A phenylalanine sits in the middle of this site on a universal stress protein from Bacteroides, its ring projecting from a strand beside a helix. The binder set against it is a 67-residue minibinder. All structures and binding outcomes here are computed predictions, and none comes from an experiment.

Target sequence: METNKIKKVLIALDYDKSAESVAEAGYSLAKAMNAETTLLHVIYEHLTYYVEYYSAYEIQLDHIKDLRMSMHYFLDEIKKHLGDEWIHTMIKEGVIAQSILEAAEEINADVIVLGAHSRNWFENIIMGDDAKAVLKKTKVPLFIVPIKTENK

Starting binder: MTLEQIIKMLEELKNESPIEKYFYLAKKNKIYPVSELIKMAKEIEANPDKKEQKKLLKEYFSDLVEN

Predicted starting complex, target first:
Amino acid sequence: METNKIKKVLIALDYDKSAESVAEAGYSLAKAMNAETTLLHVIYEHLTYYVEYYSAYEIQLDHIKDLRMSMHYFLDEIKKHLGDEWIHTMIKEGVIAQSILEAAEEINADVIVLGAHSRNWFENIIMGDDAKAVLKKTKVPLFIVPIKTENK
Amino acid sequence: MTLEQIIKMLEELKNESPIEKYFYLAKKNKIYPVSELIKMAKEIEANPDKKEQKKLLKEYFSDLVEN
Repeated sequence: METNKIKKVLIALDYDKSAESVAEAGYSLAKAMNAETTLLHVIYEHLTYYVEYYSAYEIQLDHIKDLRMSMHYFLDEIKKHLGDEWIHTMIKEGVIAQSILEAAEEINADVIVLGAHSRNWFENIIMGDDAKAVLKKTKVPLFIVPIKTENK
Repeated sequence: MTLEQIIKMLEELKNESPIEKYFYLAKKNKIYPVSELIKMAKEIEANPDKKEQKKLLKEYFSDLVEN
């Protein structure tokens, strides 16, 4: 067998009710590909803009530490839900699309998994600005998981 | 992945949930529903010309096929 390379799937998750369904679908893909799974969350509410224009730098740093720890816990809970101790987790901070692409490059991902709202069947998926930005620059396939509007 | 493995993977994804899922294939620059990819892969598998079969596999599924 010449398949020494381990396939890698990067699953980008929002901090919301859709995360479990997107993670379940992405994990199913990873298992079907016999691939390693990495769960990613990107903290976008990093207050870099606010810090650059206002003198609240100390407050922003403390907020980021607490938020990063909370997001690690969030990803660990999803990992526990999936039931695979070998799942990797990753937190990045910054522009969401750029951070997803950087994470994919860092782990040498073979597929990126994203959630997207679906239009009423037959139609194109309604992709948010961040997902569109990933699509425009990605070098690997995206696996796109429809999110129901009732995921309130 | 072989063509047979690709078909099996896509069918598992379809059977997991009634909700249609999609692949964006960067080399084709197009989004495909999983159901359409299954149909395309089975049409390729049914092609009796093995050289044409390999050509089509690389054309449509190169993002998923190992080098």

That central residue is the target's Phe143, contacted by the binder's Leu13, Lys21 and Phe23. Each mutant is compared with its parent, the best design so far.

## Mutant 1: M1I

M1I is a much poorer predicted binder. The parent's Met1 only grazes target Ala32, yet with branched isoleucine the binder has no reliable placement. So light a contact does not explain the loss.

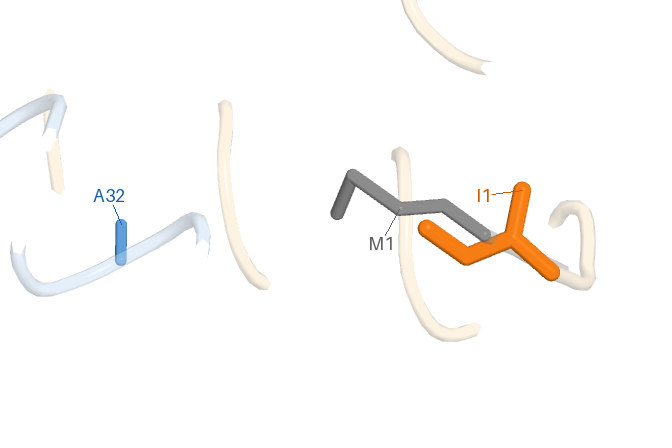
M1I overlaid on the parent's pose near target Ala32, with the old side chain gray, the new one orange and the target blue. The close-ups each come from a single predicted structure, whose polar contacts are dashed; the description keeps to bonds found in a majority of the models.

## Mutant 2: E20Q/L25Q

E20Q/L25Q is predicted to bind far worse, with no convincing complex. In the parent, Glu20 brushes target Pro146 and Leu25 brushes Pro141. Losing a loop charge or a hydrophobic strand residue could matter, but the two cannot be separated here.

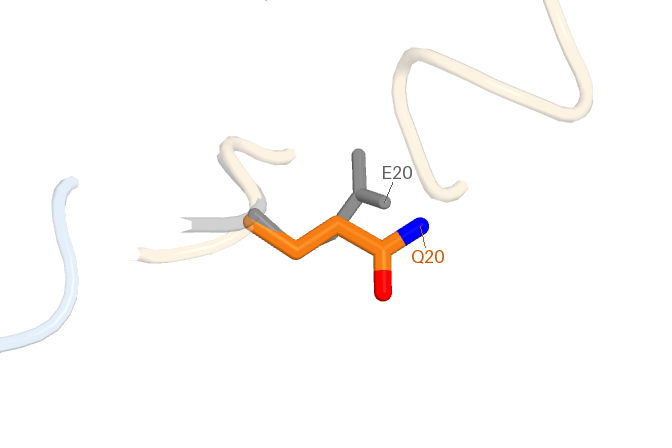
E20Q on the parent's pose, with no target residue close enough to draw.

## Mutant 3: Y22R/D63E

Y22R/D63E is predicted to be strongly deleterious. Tyr22, in the binder's first strand, lies against target Ile125 and Pro146 and makes a backbone hydrogen bond to Ile144, while Asp63 in the third helix meets target Pro141. The mutant finds no dependable pose. Arginine may suit that nonpolar patch poorly, though D63E could contribute.

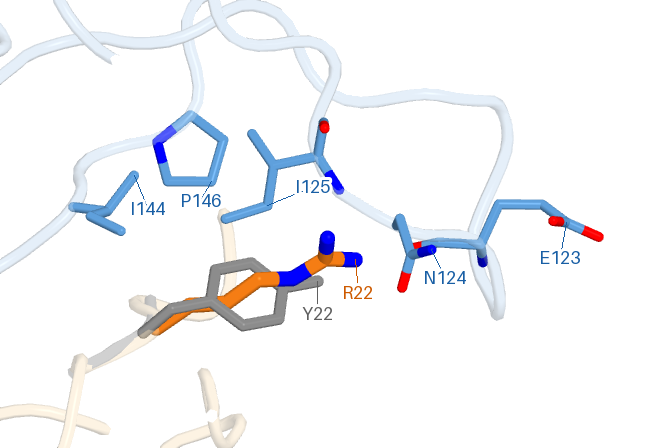
Y22R on the parent's pose, beside target Ile125, Ile144 and Pro146.

## Mutant 4: Y22W/E66N

Y22W/E66N also gives a much poorer predicted binder, of uncertain placement. Tryptophan keeps position 22 aromatic but may be too bulky for tyrosine's space. The other replacement removes the charge of binder Glu66, which rests against target Lys7, so either could be responsible.

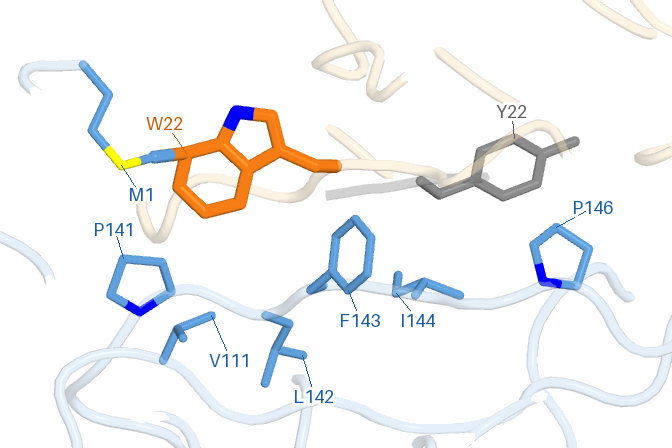
Y22W with target residues including Phe143, Ile144 and Pro146.

## Mutant 5: S62G

S62G is predicted to be neutral and is not kept. Ser62, in the binder's third helix, has no lasting target contact, and glycine only skims target Lys5. Elsewhere, binder Met1 reaches target Asn4, Glu16 reaches Ala25, and Lys27 approaches the similarly charged Lys5, to no net advantage.

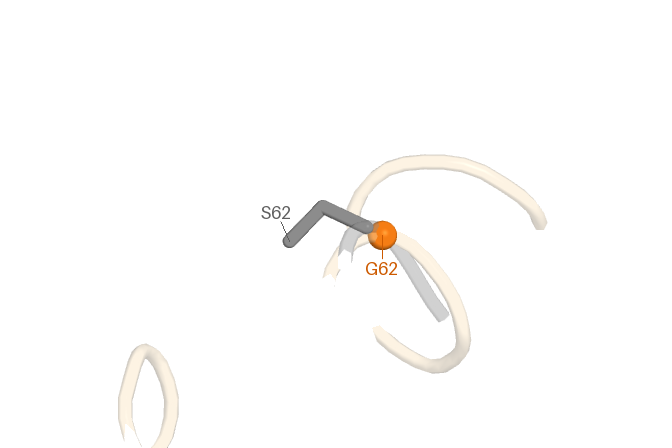
S62G, with no target residue near enough to show.

## Mutant 6: Y24K/L25I

With Y24K/L25I, the design is predicted to bind far worse. The parent's Tyr24 covers target Leu135, Thr138 and Leu142 and pairs its backbone with Leu142, whereas the mutant cannot be placed with confidence. A charge on this largely hydrophobic patch is a plausible cause, although the change at neighbouring Leu25 is not ruled out.

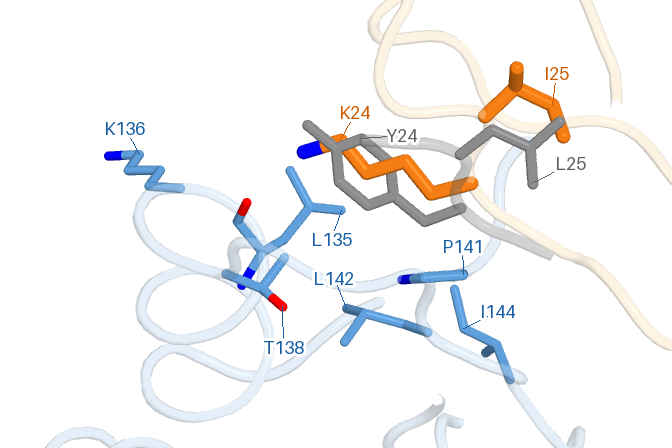
Y24K/L25I on the parent's pose, near target Leu135, Thr138, Pro141 and Leu142.

## Mutant 7: E20Q/Y22R

Combining E20Q/Y22R is predicted to be highly deleterious, again leaving no credible pose. The binder loses the ring that meets target Ile125 and Pro146, along with a nearby negative charge. Both replacements appear in earlier poor mutants, but neither is tested alone.

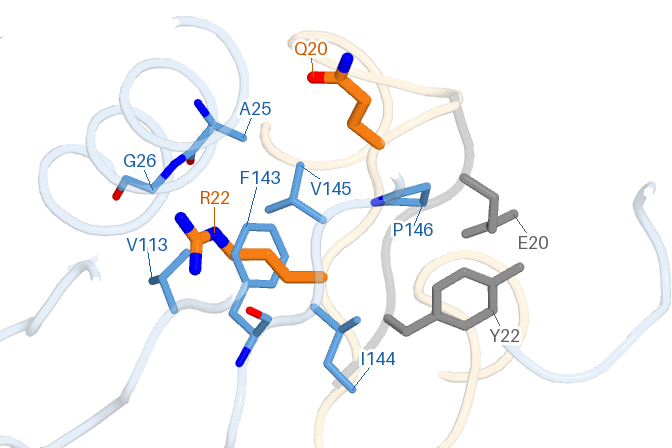
E20Q/Y22R on the parent's pose, with target residues including Phe143, Ile144 and Pro146.

## Mutant 8: E20D/Y24F

E20D/Y24F is a poorer predicted binder. Binder Phe24 keeps tyrosine's packing and backbone hydrogen bond, and Asp20 still grazes target Pro146. Among other shifts, binder Ile19 picks up target Trp121 while Met9 loses Ala32. The missing hydroxyl or the shorter acid may matter, but the contacts offer no clear explanation.

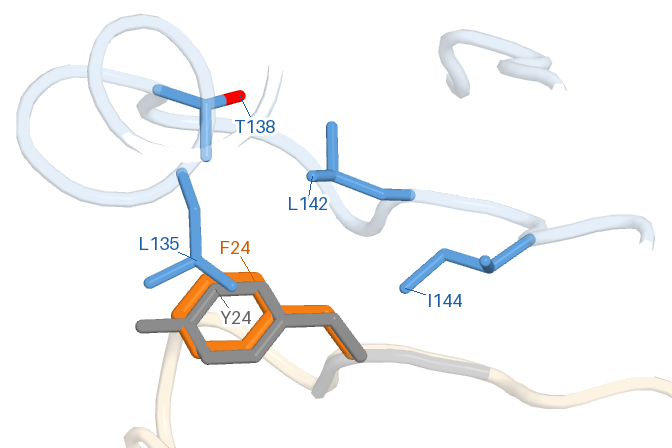
Y24F among target Leu135, Thr138, Leu142 and Ile144.

## Mutant 9: M9W/E16D

M9W/E16D is predicted to bind much worse. In the parent's first helix, Met9 fits against target Leu29, Ala32 and Met33, and Glu16 hydrogen-bonds to Ser28. The mutant has no settled position, perhaps because rigid tryptophan crowds the target helix or aspartate falls short of the serine.

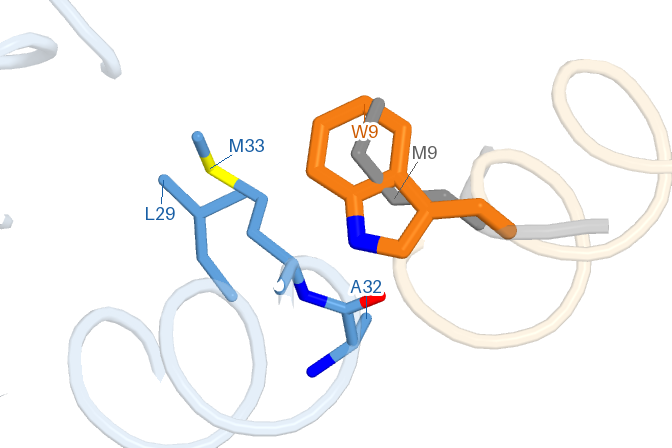
M9W on the parent's pose, facing target Leu29, Ala32 and Met33.

## Mutant 10: F23M

On its own, F23M is predicted to be strongly deleterious. Binder Phe23 bridges target Leu29 and Phe143, linking the helical and strand parts of the site. Methionine is also hydrophobic but yields no trustworthy complex, suggesting that the ring's flat, rigid shape matters.

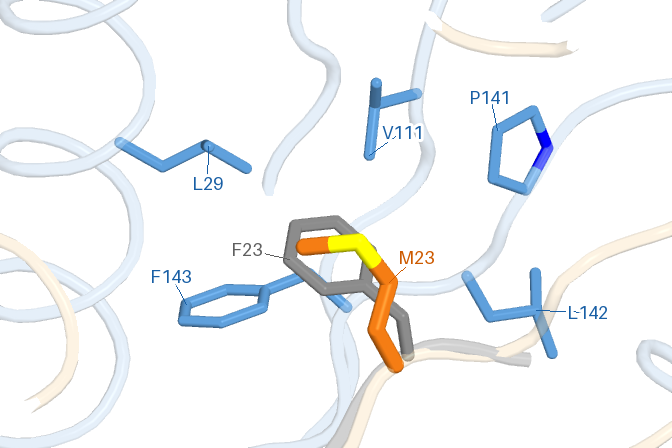
F23M on the parent's pose, near target Leu29, Val111 and Phe143.

## Mutant 11: E20Y

E20Y makes a far poorer predicted binder. Where binder Glu20 brushes target Pro146, tyrosine leans on target Phe122. That added packing does not account for the result, though losing the acid may disturb the binder's loop.

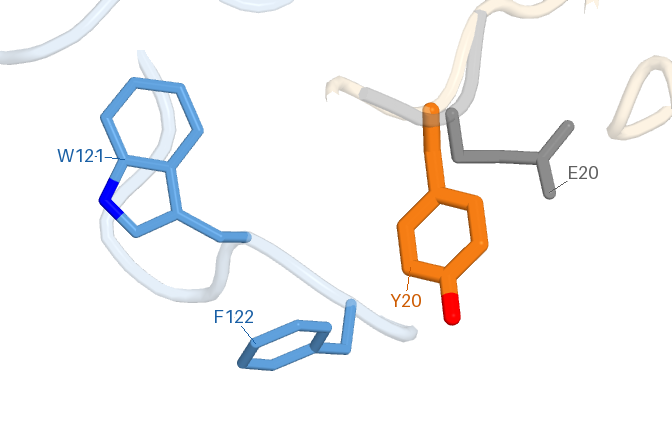
E20Y beside target Trp121 and Phe122.

## Mutant 12: K55R

K55R is predicted to bind better and becomes the parent. Neither lysine nor arginine at this third-helix position keeps contact with the target. Binder Met1 gains target Asn4, Glu16 gains Ala25, and Lys27 nears Lys5, but the neutral S62G shows the same shifts. The contacts therefore leave the benefit unexplained.

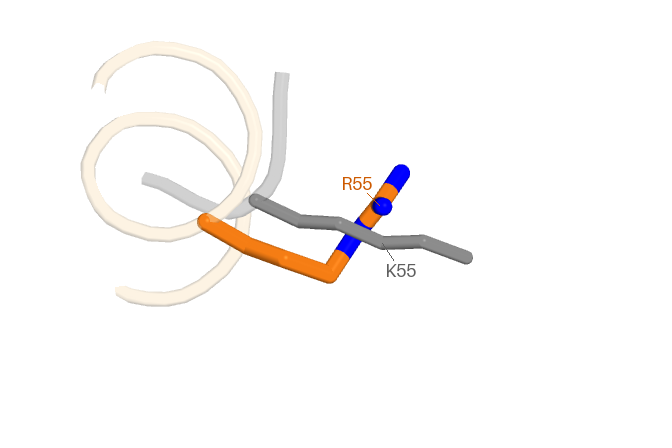
K55R, with no target residue within drawing range.

## Mutant 13: E16Q/L64F

E16Q/L64F is predicted to be beneficial, and both replacements join K55R in the parent. Before the change, binder Glu16 touches target Ala25 and Ser28 but lies close to the negative Glu24. Glutamine keeps that packing and presumably relieves the repulsion.

In the third helix, binder Leu64 rests on target Pro141, whereas Phe64 meets Ile6 and forms a backbone hydrogen bond with Lys5. Binder Met1 also gains a backbone hydrogen bond to target Glu2, Val65 touches that same residue, and Ala26 reaches target Val140. Closer engagement of the target's N-terminal segment may help, but neither replacement can take sole credit.

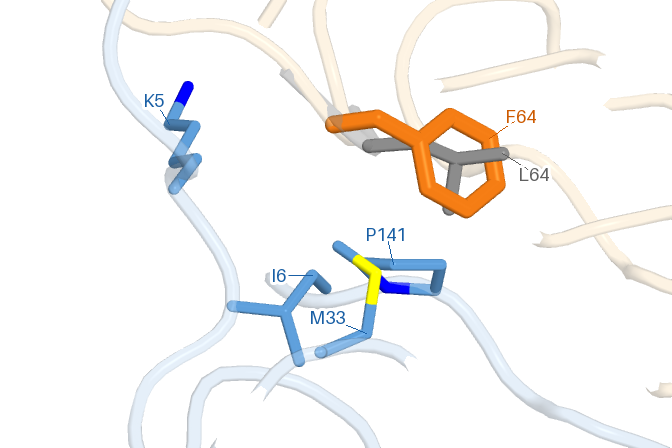
L64F with target Lys5, Ile6, Met33 and Pro141.

## Mutant 14: Y22L/D63Q

Against this new parent, Y22L/D63Q is predicted to bind far worse, and its placement is unreliable. Leucine is nonpolar but may not span target Ile125 and Pro146 as tyrosine does. Replacing binder Asp63, next to target Pro141, could also play a part.

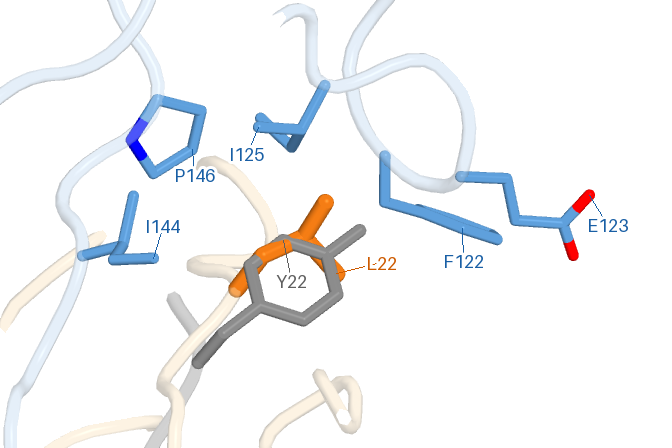
Y22L with target residues including Ile125, Ile144 and Pro146.

## Mutant 15: K21L

K21L is a much poorer predicted binder. Lys21, in the loop before the binder's first strand, lies against target Phe143, probably using its long hydrocarbon stem. Leucine gives no clear pose, so its branched shape or lack of charge may be unsuitable.

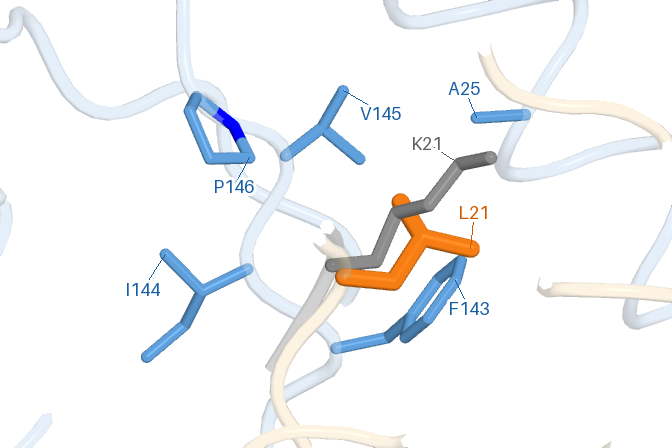
K21L on the parent's pose, near target Ala25, Phe143 and Val145.

## Mutant 16: K21F

K21F is predicted to be deleterious, though less so than leucine. The ring retains target Phe143 and adds Ala25 and Val145. Meanwhile binder Gln16 loses target Ala25, Ala26 loses Val140, and Lys27 moves away from Lys5. The local gain may come at the expense of the wider fit.

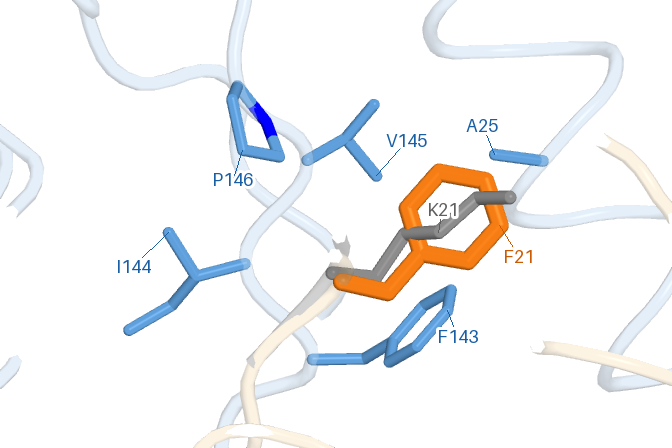
K21F against target Ala25, Phe143 and Val145.

## The final design

The best predicted binder is mutant 13, which carries E16Q/K55R/L64F relative to the start.

Final sequence: MTLEQIIKMLEELKNQSPIEKYFYLAKKNKIYPVSELIKMAKEIEANPDKKEQKRLLKEYFSDFVEN

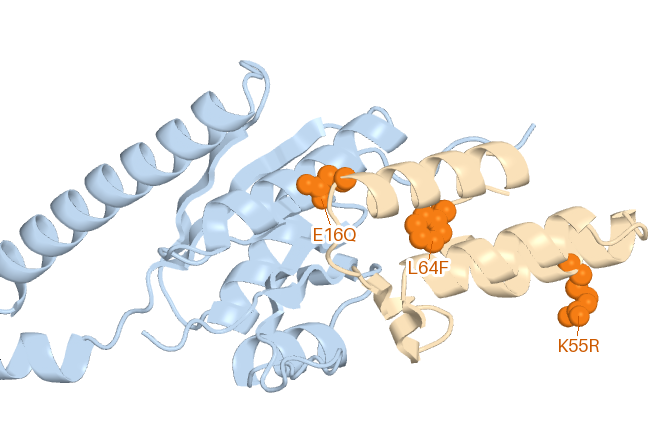
The final complex, with the target pale blue, the binder pale orange and the E16Q/K55R/L64F side chains as orange spheres.

The predictions favor a binder strand that pairs with the backbone of target Leu142 and Ile144 and carries a run of aromatic residues: Tyr22 against target Ile125 and Pro146, Phe23 against Leu29 and Phe143, and Tyr24 against Leu135, Thr138 and Leu142. The evidence is cleanest for Phe23, the only one replaced alone. Hydrophobic Met9, Leu13 and Ile31 complete the binder's core contacts.

Around that core, the predictions favor lysine at binder position 21, glutamate at 20, methionine at 1 and arginine at 55. They also favor, as a pair, neutral Gln16 near target Glu24 and Phe64 against target Ile6. They argue against removing the ring at 23 or putting leucine or phenylalanine at 21 and, less directly, against positive charges at 22 and 24. Extra packing alone is a poor guide, since rings at 20 and 21 both reach new target residues and are still predicted to bind worse.